The target is an F5/8 type C domain-containing protein from Actinomycetes.

Target sequence: MAAADCSTWPQPGQGNPDPDPARNLARSRPATATGSQDVYTPGKAVDGDANSYWESANSAFPQSWTVDLGSTEAVRRLVLKLPPSSAWGARTQTVTVLGSTDGSTYATVVGSAGYRFDPATGNTATVSLPGSTSLRYLRLSVSANTGWPAGQFSEVEAYRTS

Starting minibinder: QLTKEEAKKALKEIYEEYEEIKDSPESDLIPVKFKGYVFKYGAVVGDKIAVFVFDENDEKNAIYFYRFYVDENGEVVIVYFRNFQ

Structure prediction before any mutation:
């Protein structure tokens, strides 16, 4: 008589391991920023609507956007978005990626670099993070934008996978 | 040249088309052509609508940008304007 090994049975519901380890870690997470223009608040970059967006206070670079992933995560890739419409002409945002585990002390994860958003390829830019990256708070510091005097993201996505 | 009042007419058309489709998955732009300009819906957050304006002969390089809402009397209120030229 063989008994089933219940120790290997997946446990649905709360407290179980993440059932989708490839999911977007940032979706619907709390977001803050150093400033926002009008109604273009930081939550617009994690609401799953690629046609809404965060816009930083205008003409006040640098500006930062921060998301709390809820726990320390091994993050390997970011996808930064603007609305995919051709109305959003190509532009380059200069971004530094910072990370923190406590929400107070931030270290640079990826140094300042230009990221091109081009409607011909969906206004999407991918950021590869070092394999040692471990953070709970993900911060994007925007220091320039060739198309607008502000930092702008319609979505910021974070993944454990490359 | 595009006057402010002419722009408001085209913006009102953008608003009216958005209102007809806002509860459906949003497609790409609902362009309004007016006097050689092409007005393209860019985004909406709350009651603020963003519109990029192009020359009909160059729809890759916006020449104007408007952010507006429509007030309780049905009037277009431009709250932001940018000239890229």
């Amino acid at each position: 008589m063989a008994a089933a090994d219940c120790s290997t049975w997946p446990q649905p519901g709360q407290g179980n391991p993440d059932p989708d380890p490839a999911r977007n870690l940032a979706r619907s997470r709390p977001a803050t920023a150093t400033g926002s223009q009008d109604v273009y608040t930081p939550g617009k970059a994690v609401d799953g609507d690629a046609n809404s967006y965060w816009e930083s206070a205008n003409s006040a670079f640098p500006q930062s956007w921060t998301v709390d992933l809820g726990s320390t995560e091994a993050v390997r890739r970011l996808v930064l978005k603007l609305p995919p419409s051709s109305a959003w002409g190509a532009r380059t945002q200069t971004v530094t990626v910072l990370g923190s585990t406590d929400g107070s002390t931030y270290a640079t994860v990826v140094g300042s670099a230009g990221y091109r958003f081009d409607p011909a390829t969906g206004n999407t830019a991918t950021v590869s993070l070092p394999g040692s990256t471990s953070l709970r708070y993900l911060r994007l510091s925007v220091s320039a934008n060739t198309g607008w005097p502000a930092g702008q993201f319609s979505e910021v996505e974070a993944y454990r996978t490359s | 040249q595009l006057t402010k009042e002419e722009a408001k007419k085209a913006l009102k058309e953008i608003y009216e088309e958005y209102e007809e489709i806002k509860d459906s998955p949003e497609s790409d732009l609902i362009p309004v052509k007016f006097k050689g300009y092409v007005f393209k819906y860019g985004a909406v957050v709350g009651d603020k609508i963003a519109v990029f304006v192009f020359d009909e002969n160059d729809e890759k390089n916006a020449i104007y940008f408007y952010r507006f809402y429509v007030d309780e009397n049905g009037e277009v209120v431009i709250v932001y304007f940018r000239n890229f030229q």

All structures and binding effects here are computed predictions, not laboratory measurements.

## Round 1: N83E

Would the N83E variant outcompete the starting design, our first reference?

Prediction: Plausibly not; they look evenly matched. Binder position 83, on strand 5, makes no lasting target contact as asparagine or glutamate, so the new charge has no obvious partner. The reference stays.

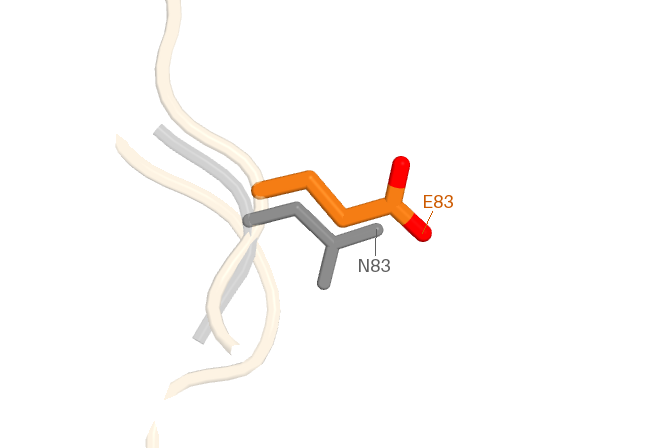
N83E, with the old side chain gray and the new one orange; target residues, blue in these close-ups, are too distant to appear. Only one of the repeated predictions is pictured each time, with dashes for its possible hydrogen bonds; the text counts only contacts that most of the models share.

## Round 2: V45I/R82I

Does V45I/R82I leave binding intact?

Prediction: No, it severely impairs binding. In the reference, binder V45 on strand 2 nestles among target V39, Y40, K44 and S52, while binder R82 lies against target W148 and P149. The variant cannot be placed reliably. Isoleucine may crowd the valine's niche, but either mutation could be responsible. Both are dropped.

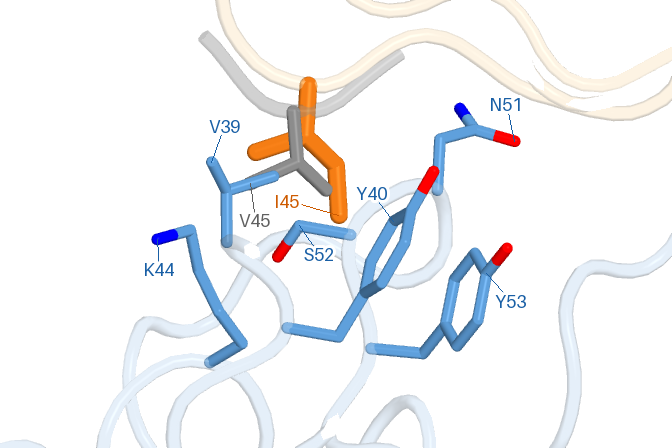
V45I amid target V39, Y40, K44, N51, S52 and Y53.

## Round 3: D28L/A50D/F65M/R82E

Could D28L/A50D/F65M/R82E boost affinity?

Prediction: Yes, it likely does. On binder strand 3, A50 only grazes target Y53, whereas D50 rests against it and hydrogen-bonds to target Y40 and Y53. Binder V45 also reaches that Y53. Binder M65 and E82 keep their predecessors' contact with target W148, though E82 loses target P149; binder position 28 still has no stable partner.

A carboxylate suits tyrosine hydroxyls, making A50D an appealing explanation, but no mutation is tested alone. All four enter the reference.

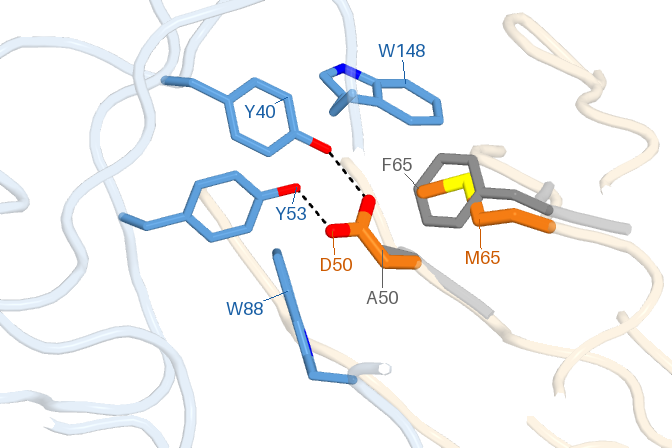
A50D and F65M with target Y40, Y53, W88 and W148.

## Round 4: G46S/F52M

Does G46S/F52M increase binding, decrease it or leave it unchanged?

Prediction: Sharply decreased, with no dependable model of the complex. In the reference, binder G46 sits in a loop brushing target V39, and binder F52 on strand 3 presses against target A87 and W88. The loop may need glycine's flexibility, or the patch may need a ring. Neither mutation is kept.

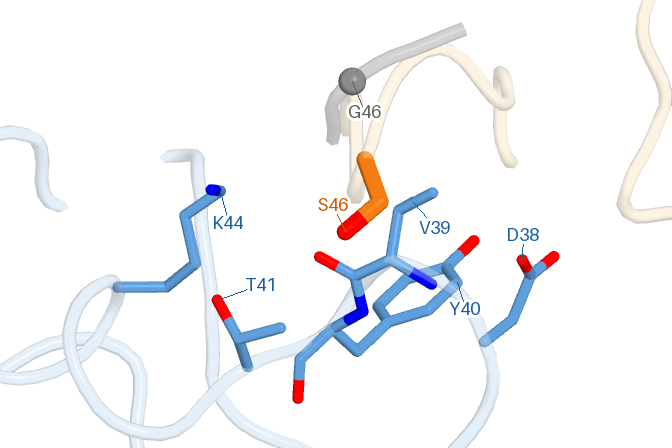
G46S, overlaid on the earlier design's pose, near target D38, V39, Y40, T41 and K44.

## Round 5: F52L/Y80W

Is F52L/Y80W a gain-of-affinity change?

Prediction: No, it greatly reduces affinity, and the binder's position becomes uncertain. Leucine removes the binder ring facing target A87 and W88, while tryptophan enlarges the one that binder Y80 sets against target W148. Suspicion of position 52 grows, though Y80W could also contribute. The reference stands.

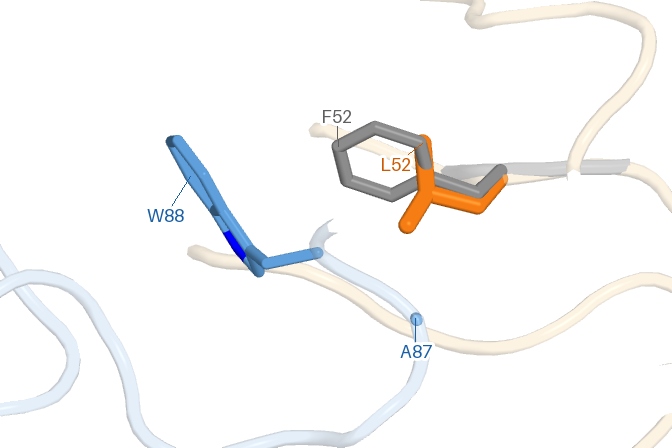
F52L, superimposed on the earlier design's pose, beside target A87 and W88.

## Round 6: E82Y

Would the E82Y variant outcompete the reference?

Prediction: Yes, plausibly it would. Binder E82 on strand 5 touches only target W148; tyrosine keeps that contact and recovers target P149. Nearby, binder Y80 gains a hydrogen bond to target N58. A broad aromatic face probably covers tryptophan and proline better than a charged side chain does. E82Y carries forward.

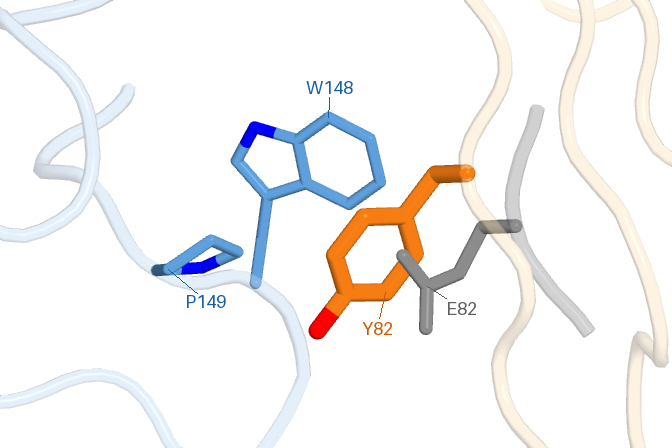
E82Y beside target W148 and P149.

## Round 7: A43T

Does A43T leave binding intact?

Prediction: No, it badly impairs binding. Binder A43 on strand 2 fits against target Y53 and P83; threonine trades Y53 for target W88. The binder also loses G42's backbone hydrogen bond to target W88, K40's contact with target A87 and D50's hydrogen bond to target Y40. In this background, the branched side chain may shift the strand. Alanine stays.

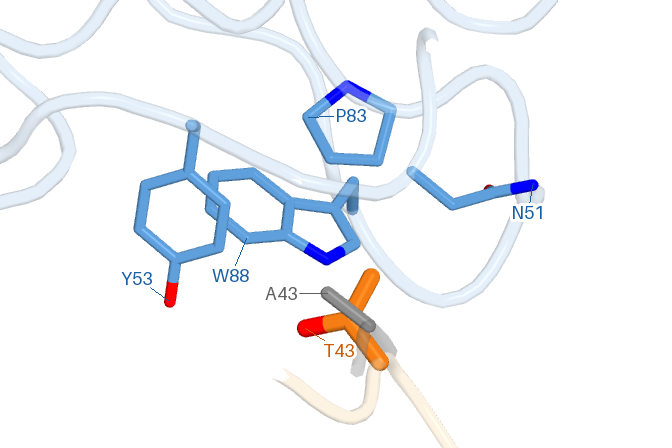
A43T among target N51, Y53, P83 and W88.

## Round 8: P31E/K48R

Could P31E/K48R strengthen binding?

Prediction: Yes, it likely does. Binder K48 on strand 3 forms a salt bridge with target D38 and leans on target D38, V39 and Y40. Arginine retains the bridge and the V39 contact, and binder L28 now meets target P84. Binder position 31 has no persistent contact either way.

Arginine may pair better with aspartate, or removing proline may help strand 1, but the contacts do not settle it. Both mutations join the reference.

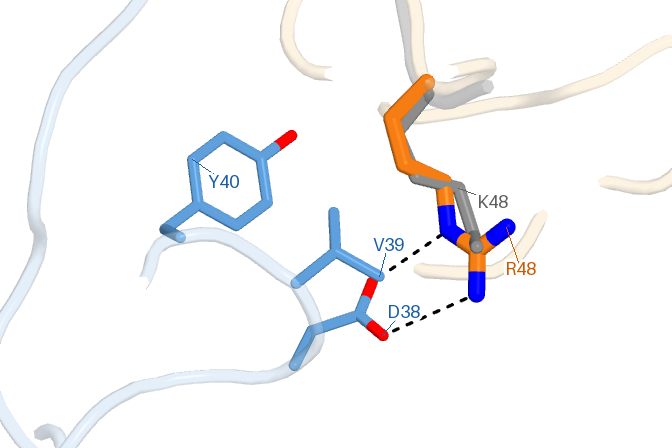
K48R next to target D38, V39 and Y40.

## Round 9: L28H/A43N

Does L28H/A43N raise, lower or preserve affinity?

Prediction: Essentially unchanged. Histidine on binder helix 2 gives up leucine's contact with target P84. Binder N43 leaves target Y53, keeps P83, and hydrogen-bonds to target W88 and the N51 backbone, while binder G42 loses its bond to W88. Gains and losses may cancel. The reference holds.

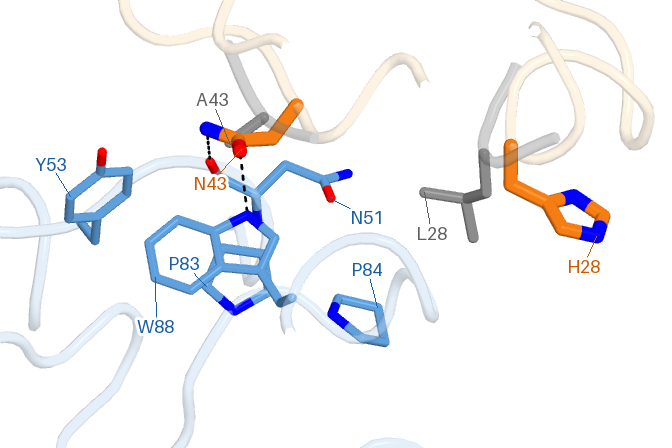
A43N and L28H with target N51, Y53, P83, P84 and W88.

## Round 10: F84Y

Is F84Y a gain-of-affinity substitution?

Prediction: No, affinity is about the same. Either ring at this binder loop position rests on target W148, and the added hydroxyl finds no hydrogen-bond partner on the target. Phenylalanine remains.

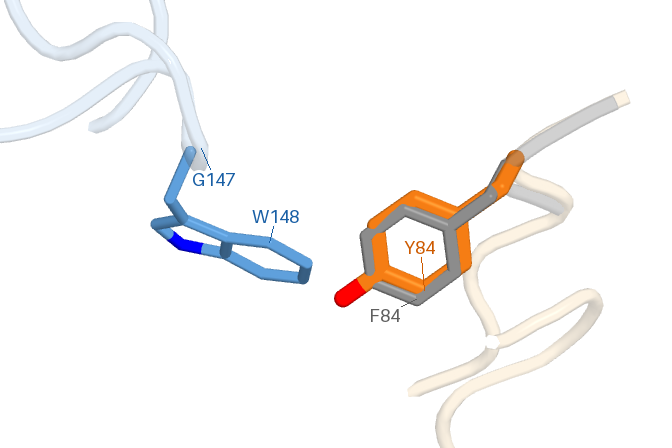
F84Y near target G147 and W148.

## Round 11: L28Q/V44I/R48G/M65Q

Would the L28Q/V44I/R48G/M65Q variant outcompete the reference?

Prediction: No, plausibly it would lose. Binder Q28 keeps target P84 and adds hydrogen bonds to the target backbone at S85 and S86. Binder I44 bonds backbone to backbone with target N51, which valine only skims. Binder Q65 stays on target W148 and hydrogen-bonds to target Y40 and Y53.

However, binder G48 loses target D38 and V39, and packing is reshuffled around binder A43, D50 and R67. The missing salt bridge may outweigh the new bonds, though no single cause is isolated. All four are discarded.

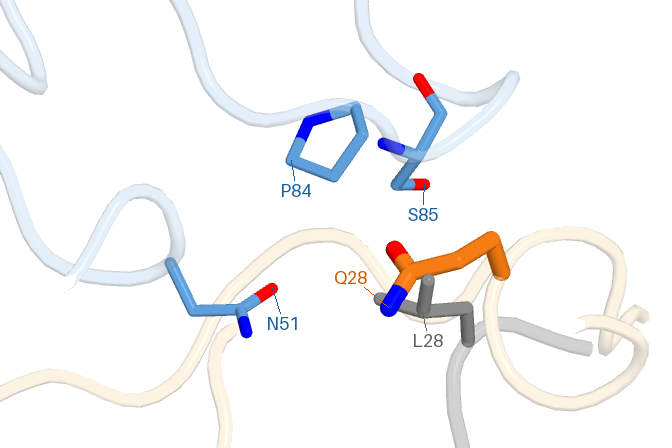
L28Q with target N51, P84 and S85.

## Round 12: G42T/F52K

Does G42T/F52K leave binding intact?

Prediction: No, binding suffers heavily. Binder T42 keeps glycine's backbone hydrogen bond to target W88 and adds packing there. Binder K52 hydrogen-bonds to the target A87 backbone, but abandons W88 and brings positive charge near target R91. The binder's L28, Y41 and A43 also lose their respective contacts with target P84, S85 and P83. Repulsion, the missing ring or crowding at binder position 42 could each contribute. The reference stays.

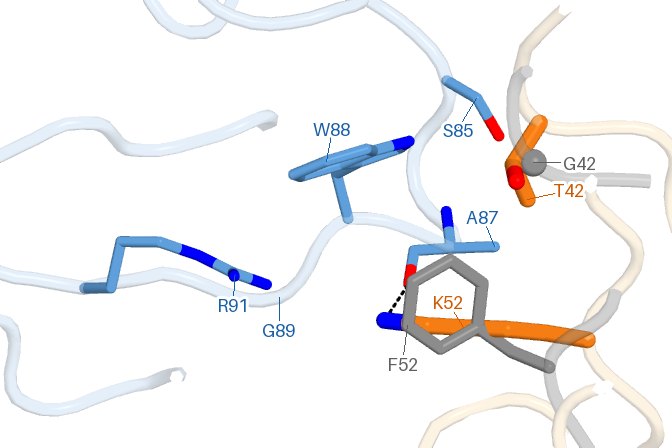
G42T and F52K with target S85, A87, W88, G89 and R91.

## Round 13: A43L/V44F/F52M/F84M

Could A43L/V44F/F52M/F84M boost affinity?

Prediction: No, it likely reduces it drastically, and no reliable binding arrangement emerges. The binder gains bulk on strand 2, facing target N51, S52, Y53 and P83, and loses rings that meet target W88 and W148. Crowding and lost aromatic packing are both plausible causes. Nothing carries forward.

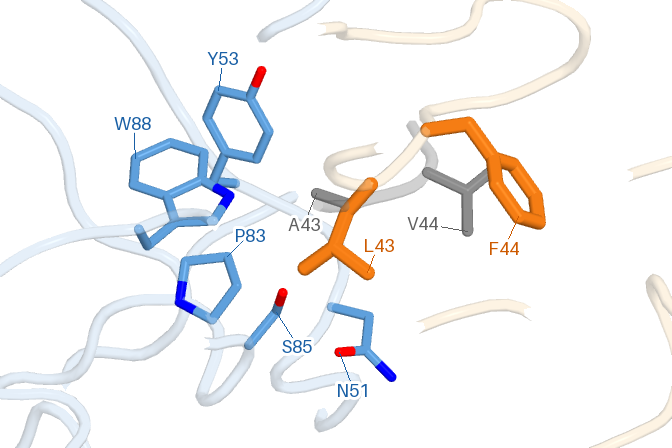
A43L and V44F with target N51, Y53, P83, S85 and W88.

## Round 14: V44A

Is binding with V44A increased, decreased or unchanged?

Prediction: Effectively unchanged. Valine and alanine at this spot on binder strand 2 both just skim target N51 and S52, so trimming the side chain seems to cost little. Valine is retained.

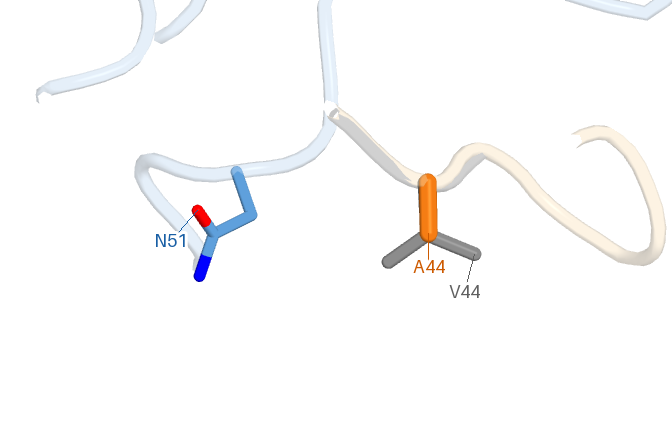
V44A beside target N51.

## Round 15: A43T

Is A43T a gain-of-affinity substitution in the current reference?

Prediction: No, affinity stays about level. This time binder T43 keeps alanine's contacts with target Y53 and P83, adds target W88 and hydrogen-bonds to the target N51 backbone. The reference has acquired P31E/K48R since round 7, so threonine's effect seems to depend on background, for reasons the contacts leave unclear. Alanine stays.

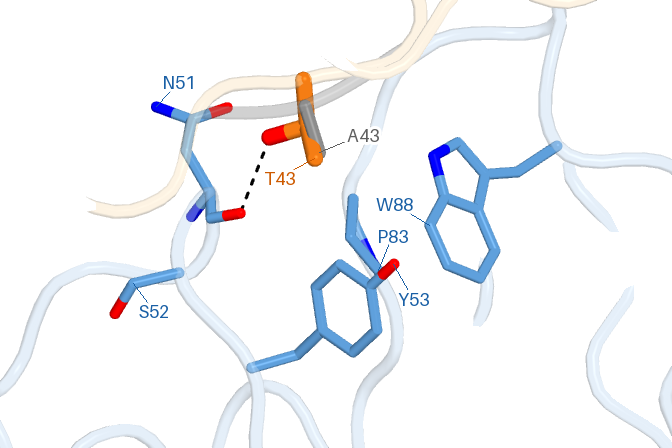
A43T with target N51, S52, Y53, P83 and W88.

## What the predictions favor

The best design comes from round 8 and carries D28L/P31E/K48R/A50D/F65M/R82Y. It is predicted to bind far better than the start, with a confidently modelled interface.

Final sequence: QLTKEEAKKALKEIYEEYEEIKDSPESLLIEVKFKGYVFKYGAVVGDRIDVFVFDENDEKNAIYMYRFYVDENGEVVIVYFYNFQ

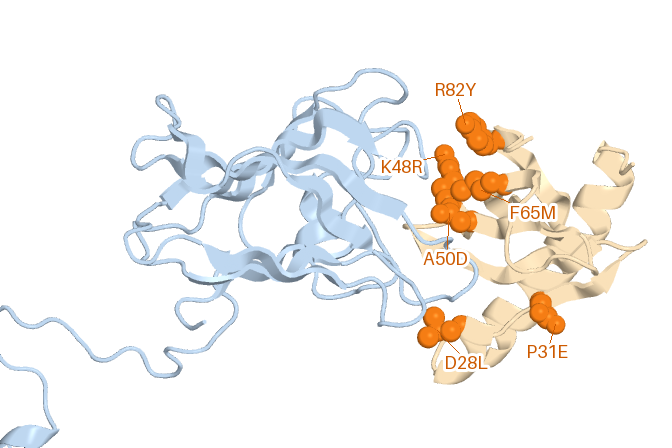
The final complex, with the target pale blue, the binder pale orange and side chains that differ from the start as orange spheres.

The predictions favor surrounding target W148 with aromatic or nonpolar side chains: binder M65, Y80, Y82 and F84. Tyrosine at 82, which also covers target P149, is the only improvement traced to one mutation.

Target Y40 and Y53 suit hydrogen-bonding partners, here binder D50 and R67, with R67 also forming a salt bridge to target E55. Target D38 suits a positive side chain at binder position 48.

Along binder strand 2, the models favor keeping compact G42, A43 and V45, with the Y41 and G42 backbones bonding to target S85 and W88. Binder F52 covers target A87 and W88, with F54 and K40 also on A87. Binder positions 44 and 83 tolerate modest changes.

Above all, the predictions discourage replacing binder F52: every variant that does so fares much worse, although each carries other mutations. They also caution against substantial bulk on strand 2, positive charge near target R91, and giving up the salt bridge to target D38.